User: The target is a cyclic nucleotide-binding domain-containing protein from Nitrospinota: MKKQYFKRGTKIIEEGTLSDCAYIIESGSVKVSKTTVNGEEQIISILQQNDIFGEMGMIDSLPRSANVVALEDCTVTVMTQDIFNSLSKHNPTALIPILKVLAKRLRKALEIIEGFENGKSSLA

The starting minibinder is: RRRRSERRLRAFIRTMLAFMSGAPSPAGVSEEAEDFFVDLFEFFLPDDFFDRLDGLSDDELETYAYYFSLEFY

Computed backbone of the complex, before any changes:
Amino acid sequence: MKKQYFKRGTKIIEEGTLSDCAYIIESGSVKVSKTTVNGEEQIISILQQNDIFGEMGMIDSLPRSANVVALEDCTVTVMTQDIFNSLSKHNPTALIPILKVLAKRLRKALEIIEGFENGKSSLA
Amino acid sequence: RRRRSERRLRAFIRTMLAFMSGAPSPAGVSEEAEDFFVDLFEFFLPDDFFDRLDGLSDDELETYAYYFSLEFY
């Protein structure tokens, strides 16, 4: 798999552009943001070492759903759709670290939802 | 019951994917992406999550799918 370097301040992903690769952070950190309907920046997350971003471009070449900007100098591993497809067929164990990150994100989303349910019960 | 949960799961995932891609409706989302997330959800989420999906209103399902969508980019 290929490695890339991004200098602090580089826009690695621009919302709405087409792309077919994901990135796994080896070092550094990035900011994930979306543009609101009012044109304002909404910060979604700060990602650090071992996080992945752009995974939807790897899974299904959909337009980028967020902006990603390097907050410091970053080194990343690039996972293209072709590499992902090859690994899934020939060496699926290489995908396990990516699956672990995605599983962590699913659990985080579930915790957020559980917080809403608790808040609804308190308001009743 | 099992078939209701699977239908609700796929509706949830299609709604989530529409939010992620900026698509105007769930109907335009990729079947490959939907199938990937079905497997991911079934493997990693607890069994009672799927029972919750059966109990959600359509508005609640859309709201929850939106918050899930924020975790993938």

Where do they meet?

Advisor: The binder's second and fourth helices lie against a largely hydrophobic helical face of the target, including Leu102, Leu106, Ala109, Leu110 and Ile113. The binder also reaches target Met56 and Asp60, and its terminal Tyr73 tucks against neighboring strands. All structures here are modeled, so every effect on binding is a prediction, not a measurement. The starting design is the first template, and any mutant that improves on the template replaces it.

User: What about Ser30Asn/Phe37Ser/Phe49Tyr/Tyr64Glu? Ser30 hydrogen-bonds to target Asp60, Phe37 touches Met56, Phe49 touches Leu110, and Tyr64 meets Ile113 and hydrogen-bonds to Glu117.

Advisor: This mutant is expected to be a much weaker binder, and it has no reliable placement. Losing aromatic rings and putting an acid near target Glu117 are both plausible costs.

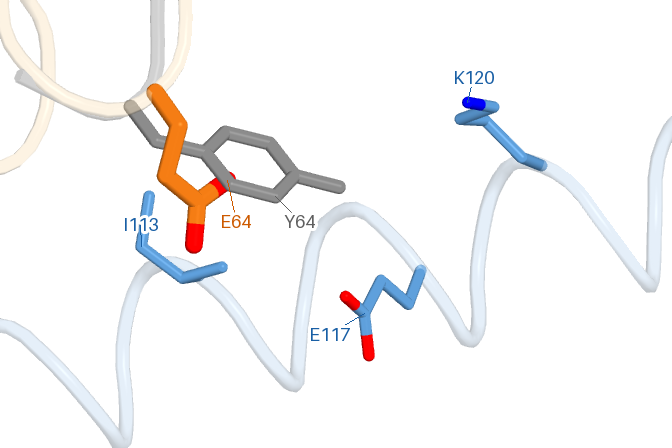
Tyr64Glu is overlaid on the template's pose near Ile113, Glu117 and Lys120, with the old side chain gray, the new one orange and target residues blue. Throughout, dashed lines are the polar contacts of just the one model drawn; a bond that most other predictions lack is treated as absent in the text.

User: And Leu17Val/Phe44Leu/Glu71Asp? Leu17 grazes target Met56, Phe44 rests on Ala103, and Glu71 lies along Arg105, Lys108 and Ala109, forming a salt bridge with Lys108.

Advisor: Expect a much weaker binder. Its position is uncertain, but each edit shrinks a side chain, which may loosen the fit.

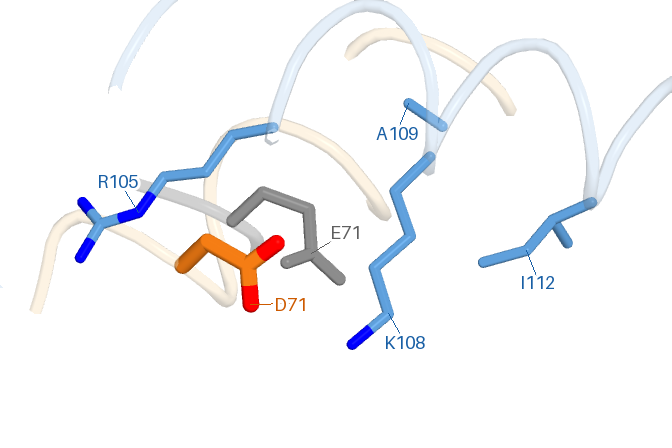
Glu71Asp is shown with target Arg105, Lys108, Ala109 and Ile112.

User: How does Leu17Ile/Phe19Tyr/Phe36Leu/Glu71Asn fare? Leu17 and Glu71 sit as before, Phe19 brushes target Lys34, and Phe36 contacts Ile59 and Leu102.

Advisor: It is expected to be a weaker binder, so the template stays. Without a dependable pose the cause is unclear, though leucine may cover less hydrophobic surface than Phe36.

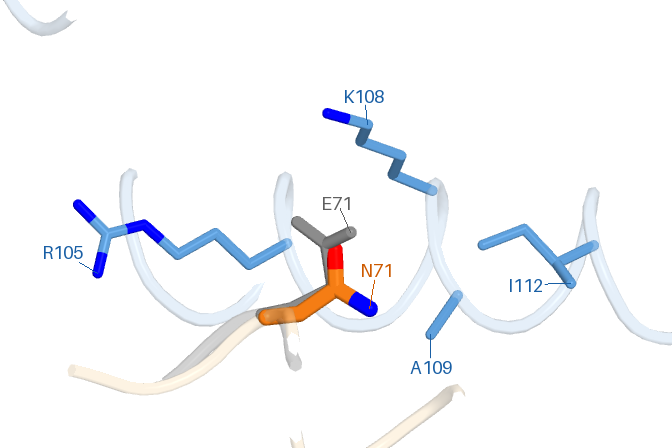
Glu71Asn appears beside target Arg105, Lys108, Ala109 and Ile112.

User: What does Met20Arg/Glu42Arg do? Met20 leans on target Met56, while Glu42 has no lasting contact.

Advisor: The mutant is expected to be a stronger binder and becomes the template. Arg20 keeps Met56, adds a salt bridge to target Asp60 and hydrogen-bonds to Ser65, though binder Ser30 loses its bond to Asp60. Arginine probably suits this spot by pairing a greasy stem with a charged tip. Arg42 makes no steady contact, but its contribution cannot be excluded.

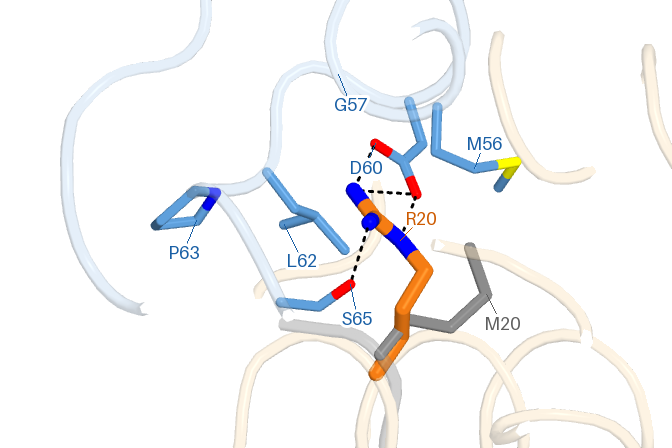
Met20Arg is shown among target Met56, Asp60, Leu62, Pro63 and Ser65.

User: What about Ser21Gly/Ala23Leu/Asp48Ala? Ser21 touches target Leu62, and the others have no regular partner.

Advisor: This one is expected to be a stronger binder, and all its edits carry forward. Leu23 now lies against target Leu62, Gly21 skims Leu62 and Pro63, and Ala48 stays out of contact. Binder Arg20 gains a hydrogen bond to the Pro63 backbone. The edits may together settle the binder against this target loop.

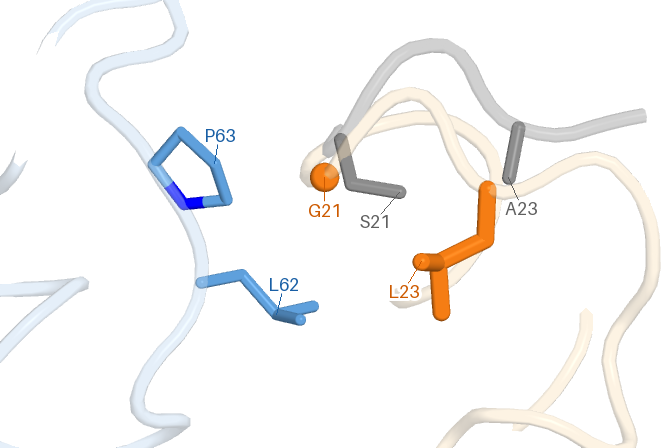
Ser21Gly and Ala23Leu are drawn with target Leu62 and Pro63.

User: And Phe36Tyr/Phe68Tyr? Phe36 contacts target Ile59, Leu99 and Leu102, while Phe68 covers Leu106, Ala109, Leu110 and Ile113.

Advisor: A much weaker binder is expected, with no trustworthy pose. Each edit adds a hydroxyl in hydrophobic surroundings, where it may crowd neighbors or lack a hydrogen-bond partner.

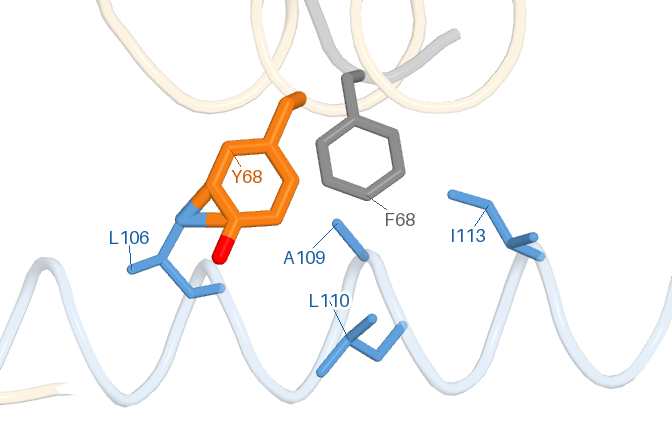
Phe68Tyr is shown with target Leu106, Ala109, Leu110 and Ile113.

User: How about Leu17Ile/Phe68Met? Leu17 lightly touches target Met56, Asp60 and Leu62, and Phe68 covers that same hydrophobic patch.

Advisor: It is expected to be a much weaker binder. Ile17 contacts target Asp60, while Met68 retains only Ala109. A flexible chain likely cannot replace the ring's broad surface, although the edit at 17 may contribute.

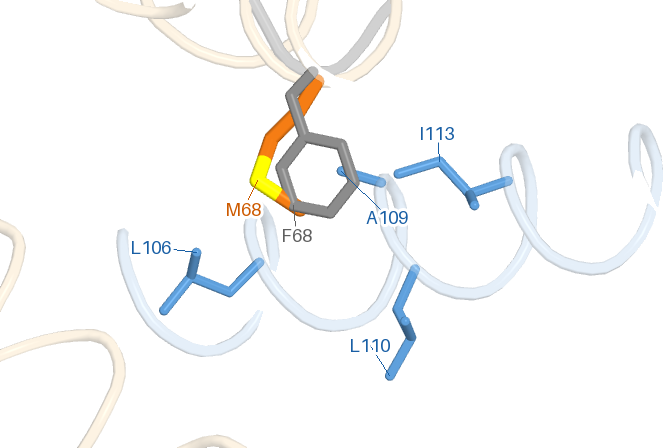
Phe68Met appears with target Leu106, Ala109, Leu110 and Ile113.

User: What happens with Arg3Pro/Asp39Ile? Neither original residue steadily touches the target.

Advisor: The result is expected to be a stronger binder, making it the new template. Neither new residue touches steadily either, though binder Leu45 gains target Leu110 and binder Glu71 regains Arg105. Any effect is presumably indirect, as the contacts do not explain it.

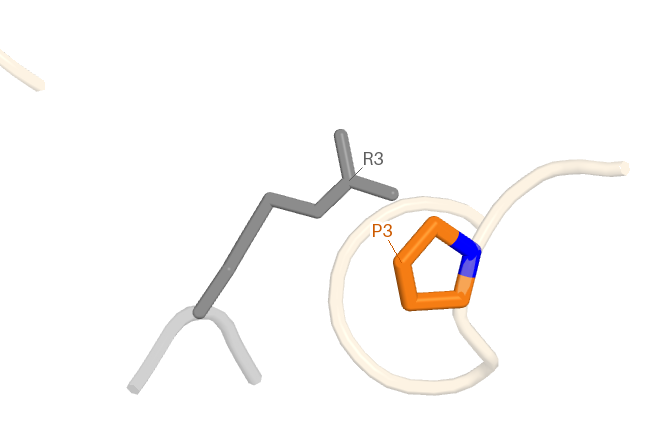
Arg3Pro is shown with the old binder laid onto the new pose and no target residue close enough to draw.

User: And Phe37His/Phe68Leu? Phe37 rests on target Met56, and Phe68 spans Leu106, Ala109, Leu110 and Ile113.

Advisor: Expect a much weaker binder whose placement is unresolved. Histidine is more polar and leucine smaller than phenylalanine, so either could erode the hydrophobic contact.

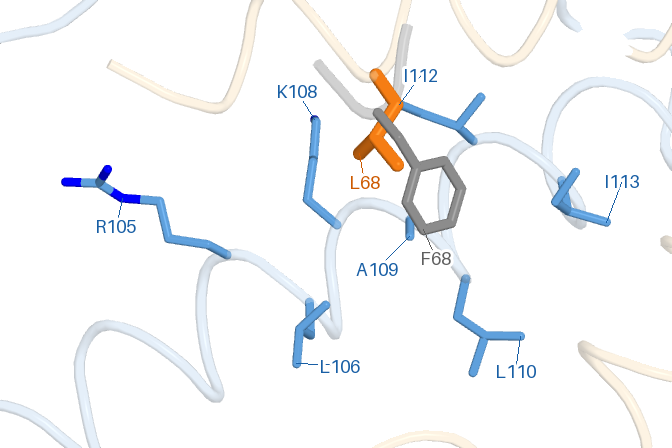
Phe68Leu is drawn near target Leu106, Ala109, Leu110 and Ile113.

User: What about Pro46Met/Tyr64Val/Tyr67Leu/Phe68Val? Pro46 touches target Leu110, Tyr64 meets Ile113 and Glu117, Tyr67 meets Ile113 and Phe116, and Phe68 holds its usual patch.

Advisor: This is expected to be a much weaker binder. Met46 loses contact, and Val64 touches target Ile113 and Phe116 without the Glu117 hydrogen bond. Leu67 reaches Ile112, while Val68 meets Ala109 and Ile112 but gives up Leu106, Leu110 and Ile113. Stripping rings from the fourth helix probably leaves the target face poorly covered.

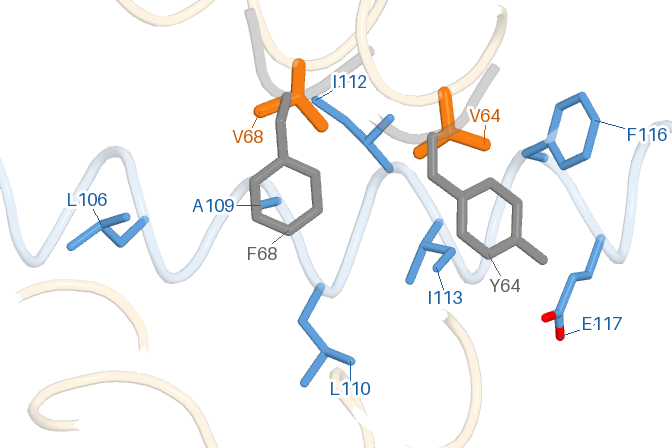
Phe68Val and Tyr64Val are shown along target Leu106, Ala109, Ile113, Phe116 and Glu117.

User: How does Arg20Met/Gly21Ser/Arg52Phe/Glu71Phe fare? Arg20 contacts target Met56 and bonds to Asp60, Ser65 and the Leu62 and Pro63 backbone, which Gly21 lies beside. Arg52 pairs with Glu117, and Glu71 with Lys108.

Advisor: It is expected to be a much weaker binder. Met20 keeps target Met56 and makes a backbone hydrogen bond to Lys34, and Ser21 bonds to Asp60. Phe52 meets Ile113, and Phe71 meets Lys108, Ala109 and Ile112. These additions apparently fail to offset the lost polar contacts, perhaps especially those of Arg20.

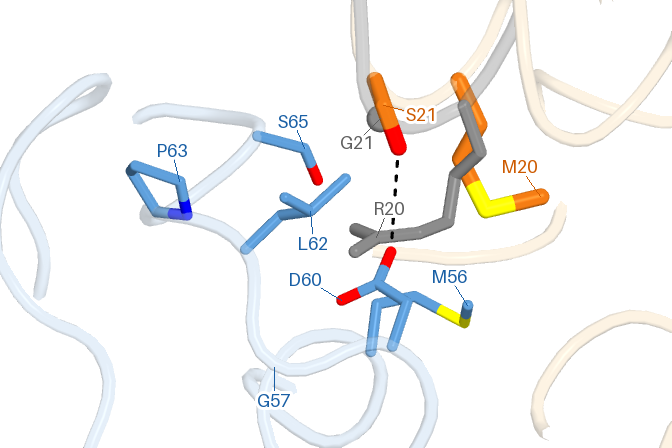
Arg20Met and Gly21Ser appear with target Met56, Asp60, Leu62, Pro63 and Ser65.

User: And Ile13Val/Arg20Met/Gly28Glu/Leu61Gly? Only Arg20 has steady contacts, in that network around target Asp60.

Advisor: A much weaker binder is expected, and no pose is convincing. Methionine cannot supply arginine's polar bonds, and glycine at 61 may also destabilize the binder's fourth helix.

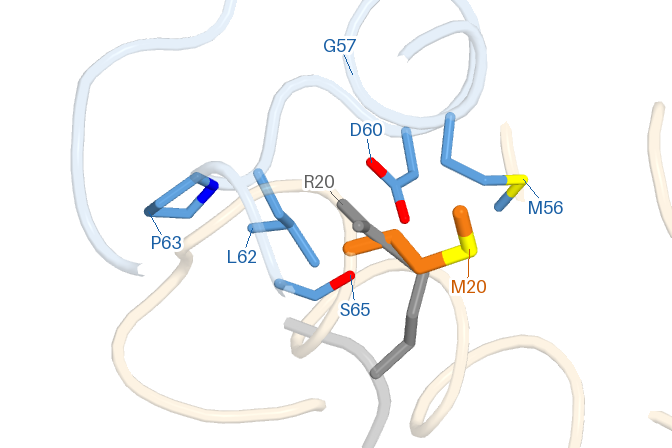
Arg20Met is overlaid on the template's pose near target Met56, Asp60 and Ser65.

User: What of Arg20Phe/Tyr73Asp? Arg20 holds the same network, while Tyr73 touches target Val32, Ile44 and Arg105 and shares a backbone hydrogen bond with Gly54.

Advisor: The mutant is expected to be a much weaker binder, with no reliable position. It puts a nonpolar ring at a polar site and an acid at a largely hydrophobic one, and either could be responsible.

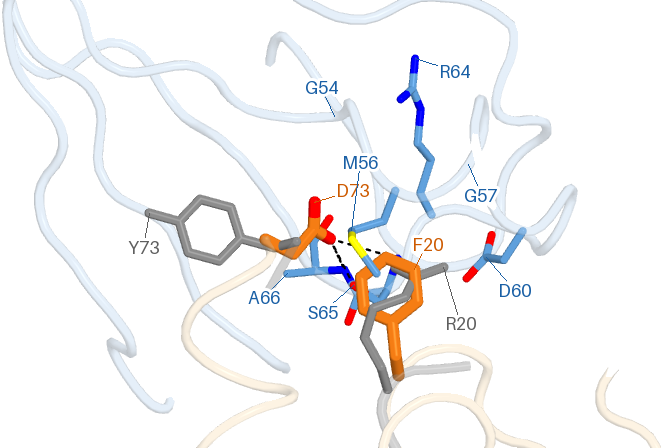
Tyr73Asp and Arg20Phe are drawn with target Gly54, Met56, Asp60, Ser65 and Ala66.

User: And Arg20Lys/Leu40Ala? Arg20 sits as before, and Leu40 lies against target Leu102 and Leu106.

Advisor: This too is expected to be a much weaker binder. Lys20 keeps target Met56, Asp60 and Ser65 and adds a backbone bond to Lys34, but loses the bonds to Leu62 and Pro63. Ala40 scarcely reaches the leucines. Arginine's broader tip, leucine's bulk or both may matter.

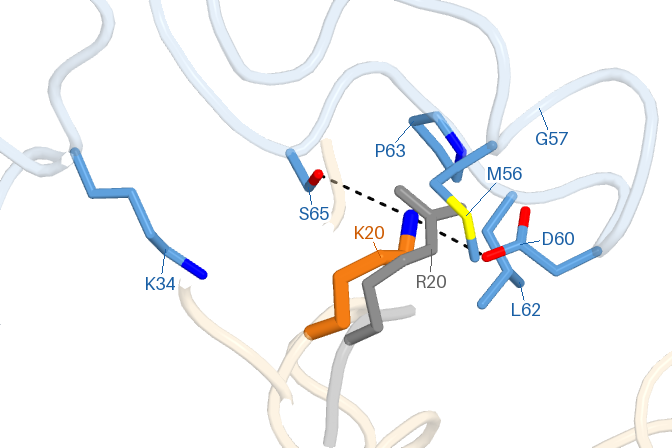
Arg20Lys is shown with target Lys34, Met56, Asp60, Leu62, Pro63 and Ser65.

User: What does Ile13Val/Thr15Arg/Met16Phe/Glu71Val do? Only Glu71 has steady contacts, with target Arg105, Ala109 and its salt-bridge partner Lys108.

Advisor: It is expected to be a stronger binder and takes over as the template. Val71 rests on target Lys108 and Ala109, Phe16 grazes Met56, and Val13 and Arg15 stay clear. Binder Phe44 gains Leu106 and Tyr67 gains Ile112, while Phe68 loses Leu110. The salt bridge appears dispensable here, and compact valine may fit well, though no edit can be credited alone.

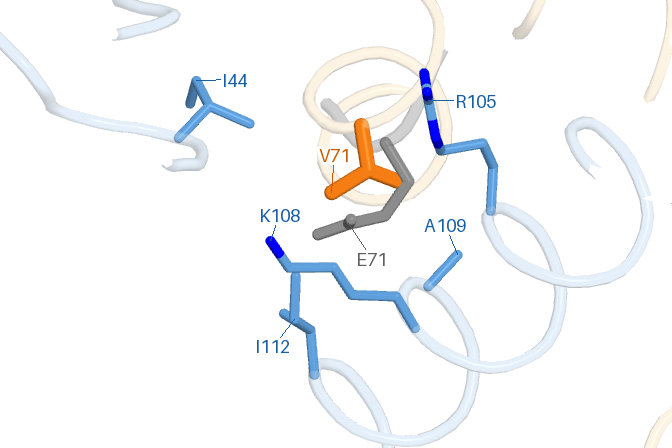
Glu71Val appears with target Ile44, Arg105, Lys108, Ala109 and Ile112.

User: How about Ala33His/Leu40Met/Phe68Ala? Ala33 touches target Asp60, Leu40 touches Leu102 and Leu106, and Phe68 touches Leu106, Ala109 and Ile113.

Advisor: Expect a much weaker binder. His33 adds hydrogen bonds to the target backbone at Ile59 and Asp60, and Met40 extends to Leu99, but Ala68 only brushes Ala109 and Ile113. The missing ring probably outweighs those gains.

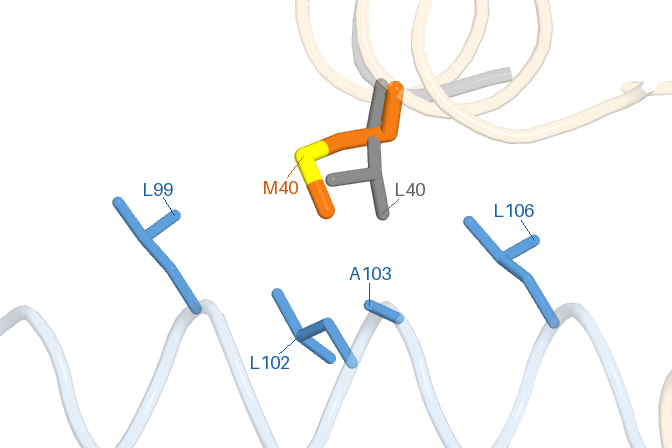
Leu40Met is shown with target Leu99, Leu102, Ala103 and Leu106.

User: And Phe37Tyr/Phe68Lys/Val71Met/Tyr73Arg? Phe37 meets target Met56 and Ile59, Phe68 and Val71 sit as described, and Tyr73 nestles among Val32, Ile44, Leu47, Phe53, Ala66 and Arg105.

Advisor: It is expected to be a much weaker binder and cannot be placed with confidence. Charges at 68 and 73 likely suit those hydrophobic sites poorly, and target Arg105 could repel the new arginine.

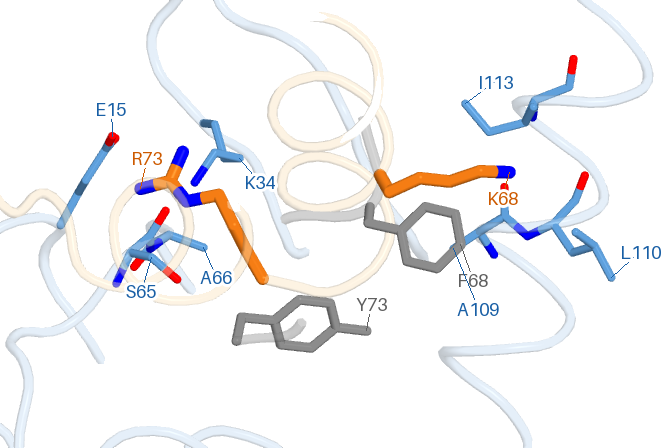
Tyr73Arg and Phe68Lys are overlaid on the template's pose near target Lys34, Ser65, Ala66, Ala109 and Ile113.

User: What about Gly28Trp/Arg52Phe? Gly28 skims target Leu62, and Arg52 forms a salt bridge with Glu117.

Advisor: A weaker binder is expected. Trp28 finds no steady partner, Phe52 lies against target Ile113, Glu117 and Leu123, and binder Tyr67 loses Ile112. The new packing may not repay the lost salt bridge, or tryptophan may strain the binder's loop.

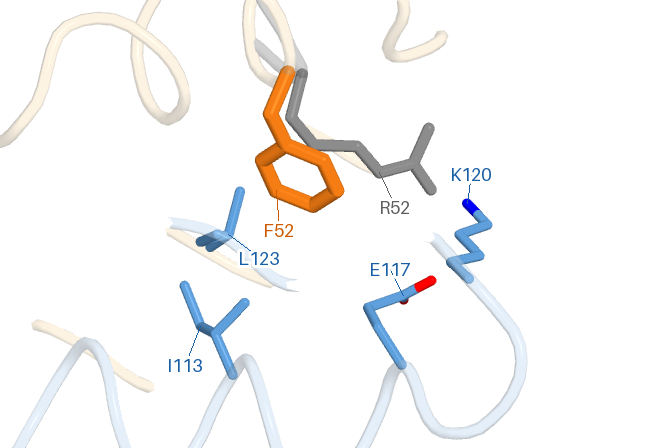
Arg52Phe is drawn with target Ile113, Glu117, Lys120 and Leu123.

User: Which design is best overall?

Advisor: It carries Arg3Pro/Ile13Val/Thr15Arg/Met16Phe/Met20Arg/Ser21Gly/Ala23Leu/Asp39Ile/Glu42Arg/Asp48Ala/Glu71Val and is expected to be a much stronger binder than the start, with a confidently modeled interface.

Its sequence is: RRPRSERRLRAFVRRFLAFRGGLPSPAGVSEEAEDFFVILFRFFLPDAFFDRLDGLSDDELETYAYYFSLVFY

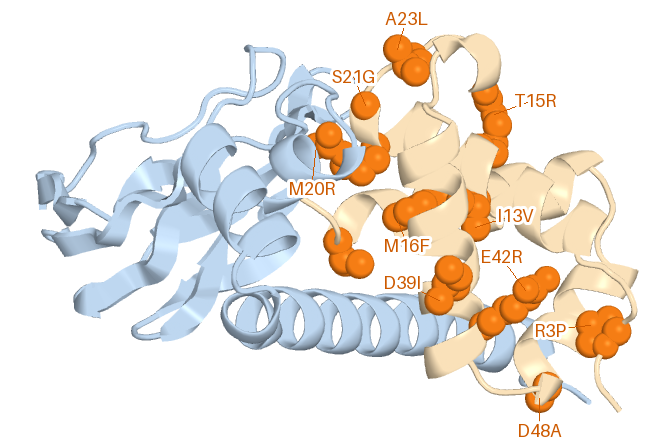
The final complex shows the target in pale blue, the binder in pale orange and side chains that differ from the start as orange spheres.

User: So what does this target want from a binder?

Advisor: The predictions favor broad hydrophobic coverage with well-placed polar bonds, though the edits came in groups, so individual preferences are inferences. Binder Phe68 covers target Leu106, Ala109 and Ile113, and every mutant replacing it is expected to bind much more weakly. Binder Phe36, Phe37, Leu40, Phe41, Phe44, Leu45, Pro46, Phe49 and Phe72 extend that coverage from target Met56 and Ile59 to Leu110. Tyr64 and Tyr67 cover Ile113, and Tyr73 fills the pocket by the target's strands.

The predictions also favor arginine at binder position 20 for target Asp60, Ser65 and the nearby backbone, leucine at 23 for Leu62, arginine at 52 for Glu117, and a compact nonpolar residue such as valine at 71. They argue against replacing Arg20, shrinking the central hydrophobic side chains, or putting hydroxyls or charges in place of the interface phenylalanines.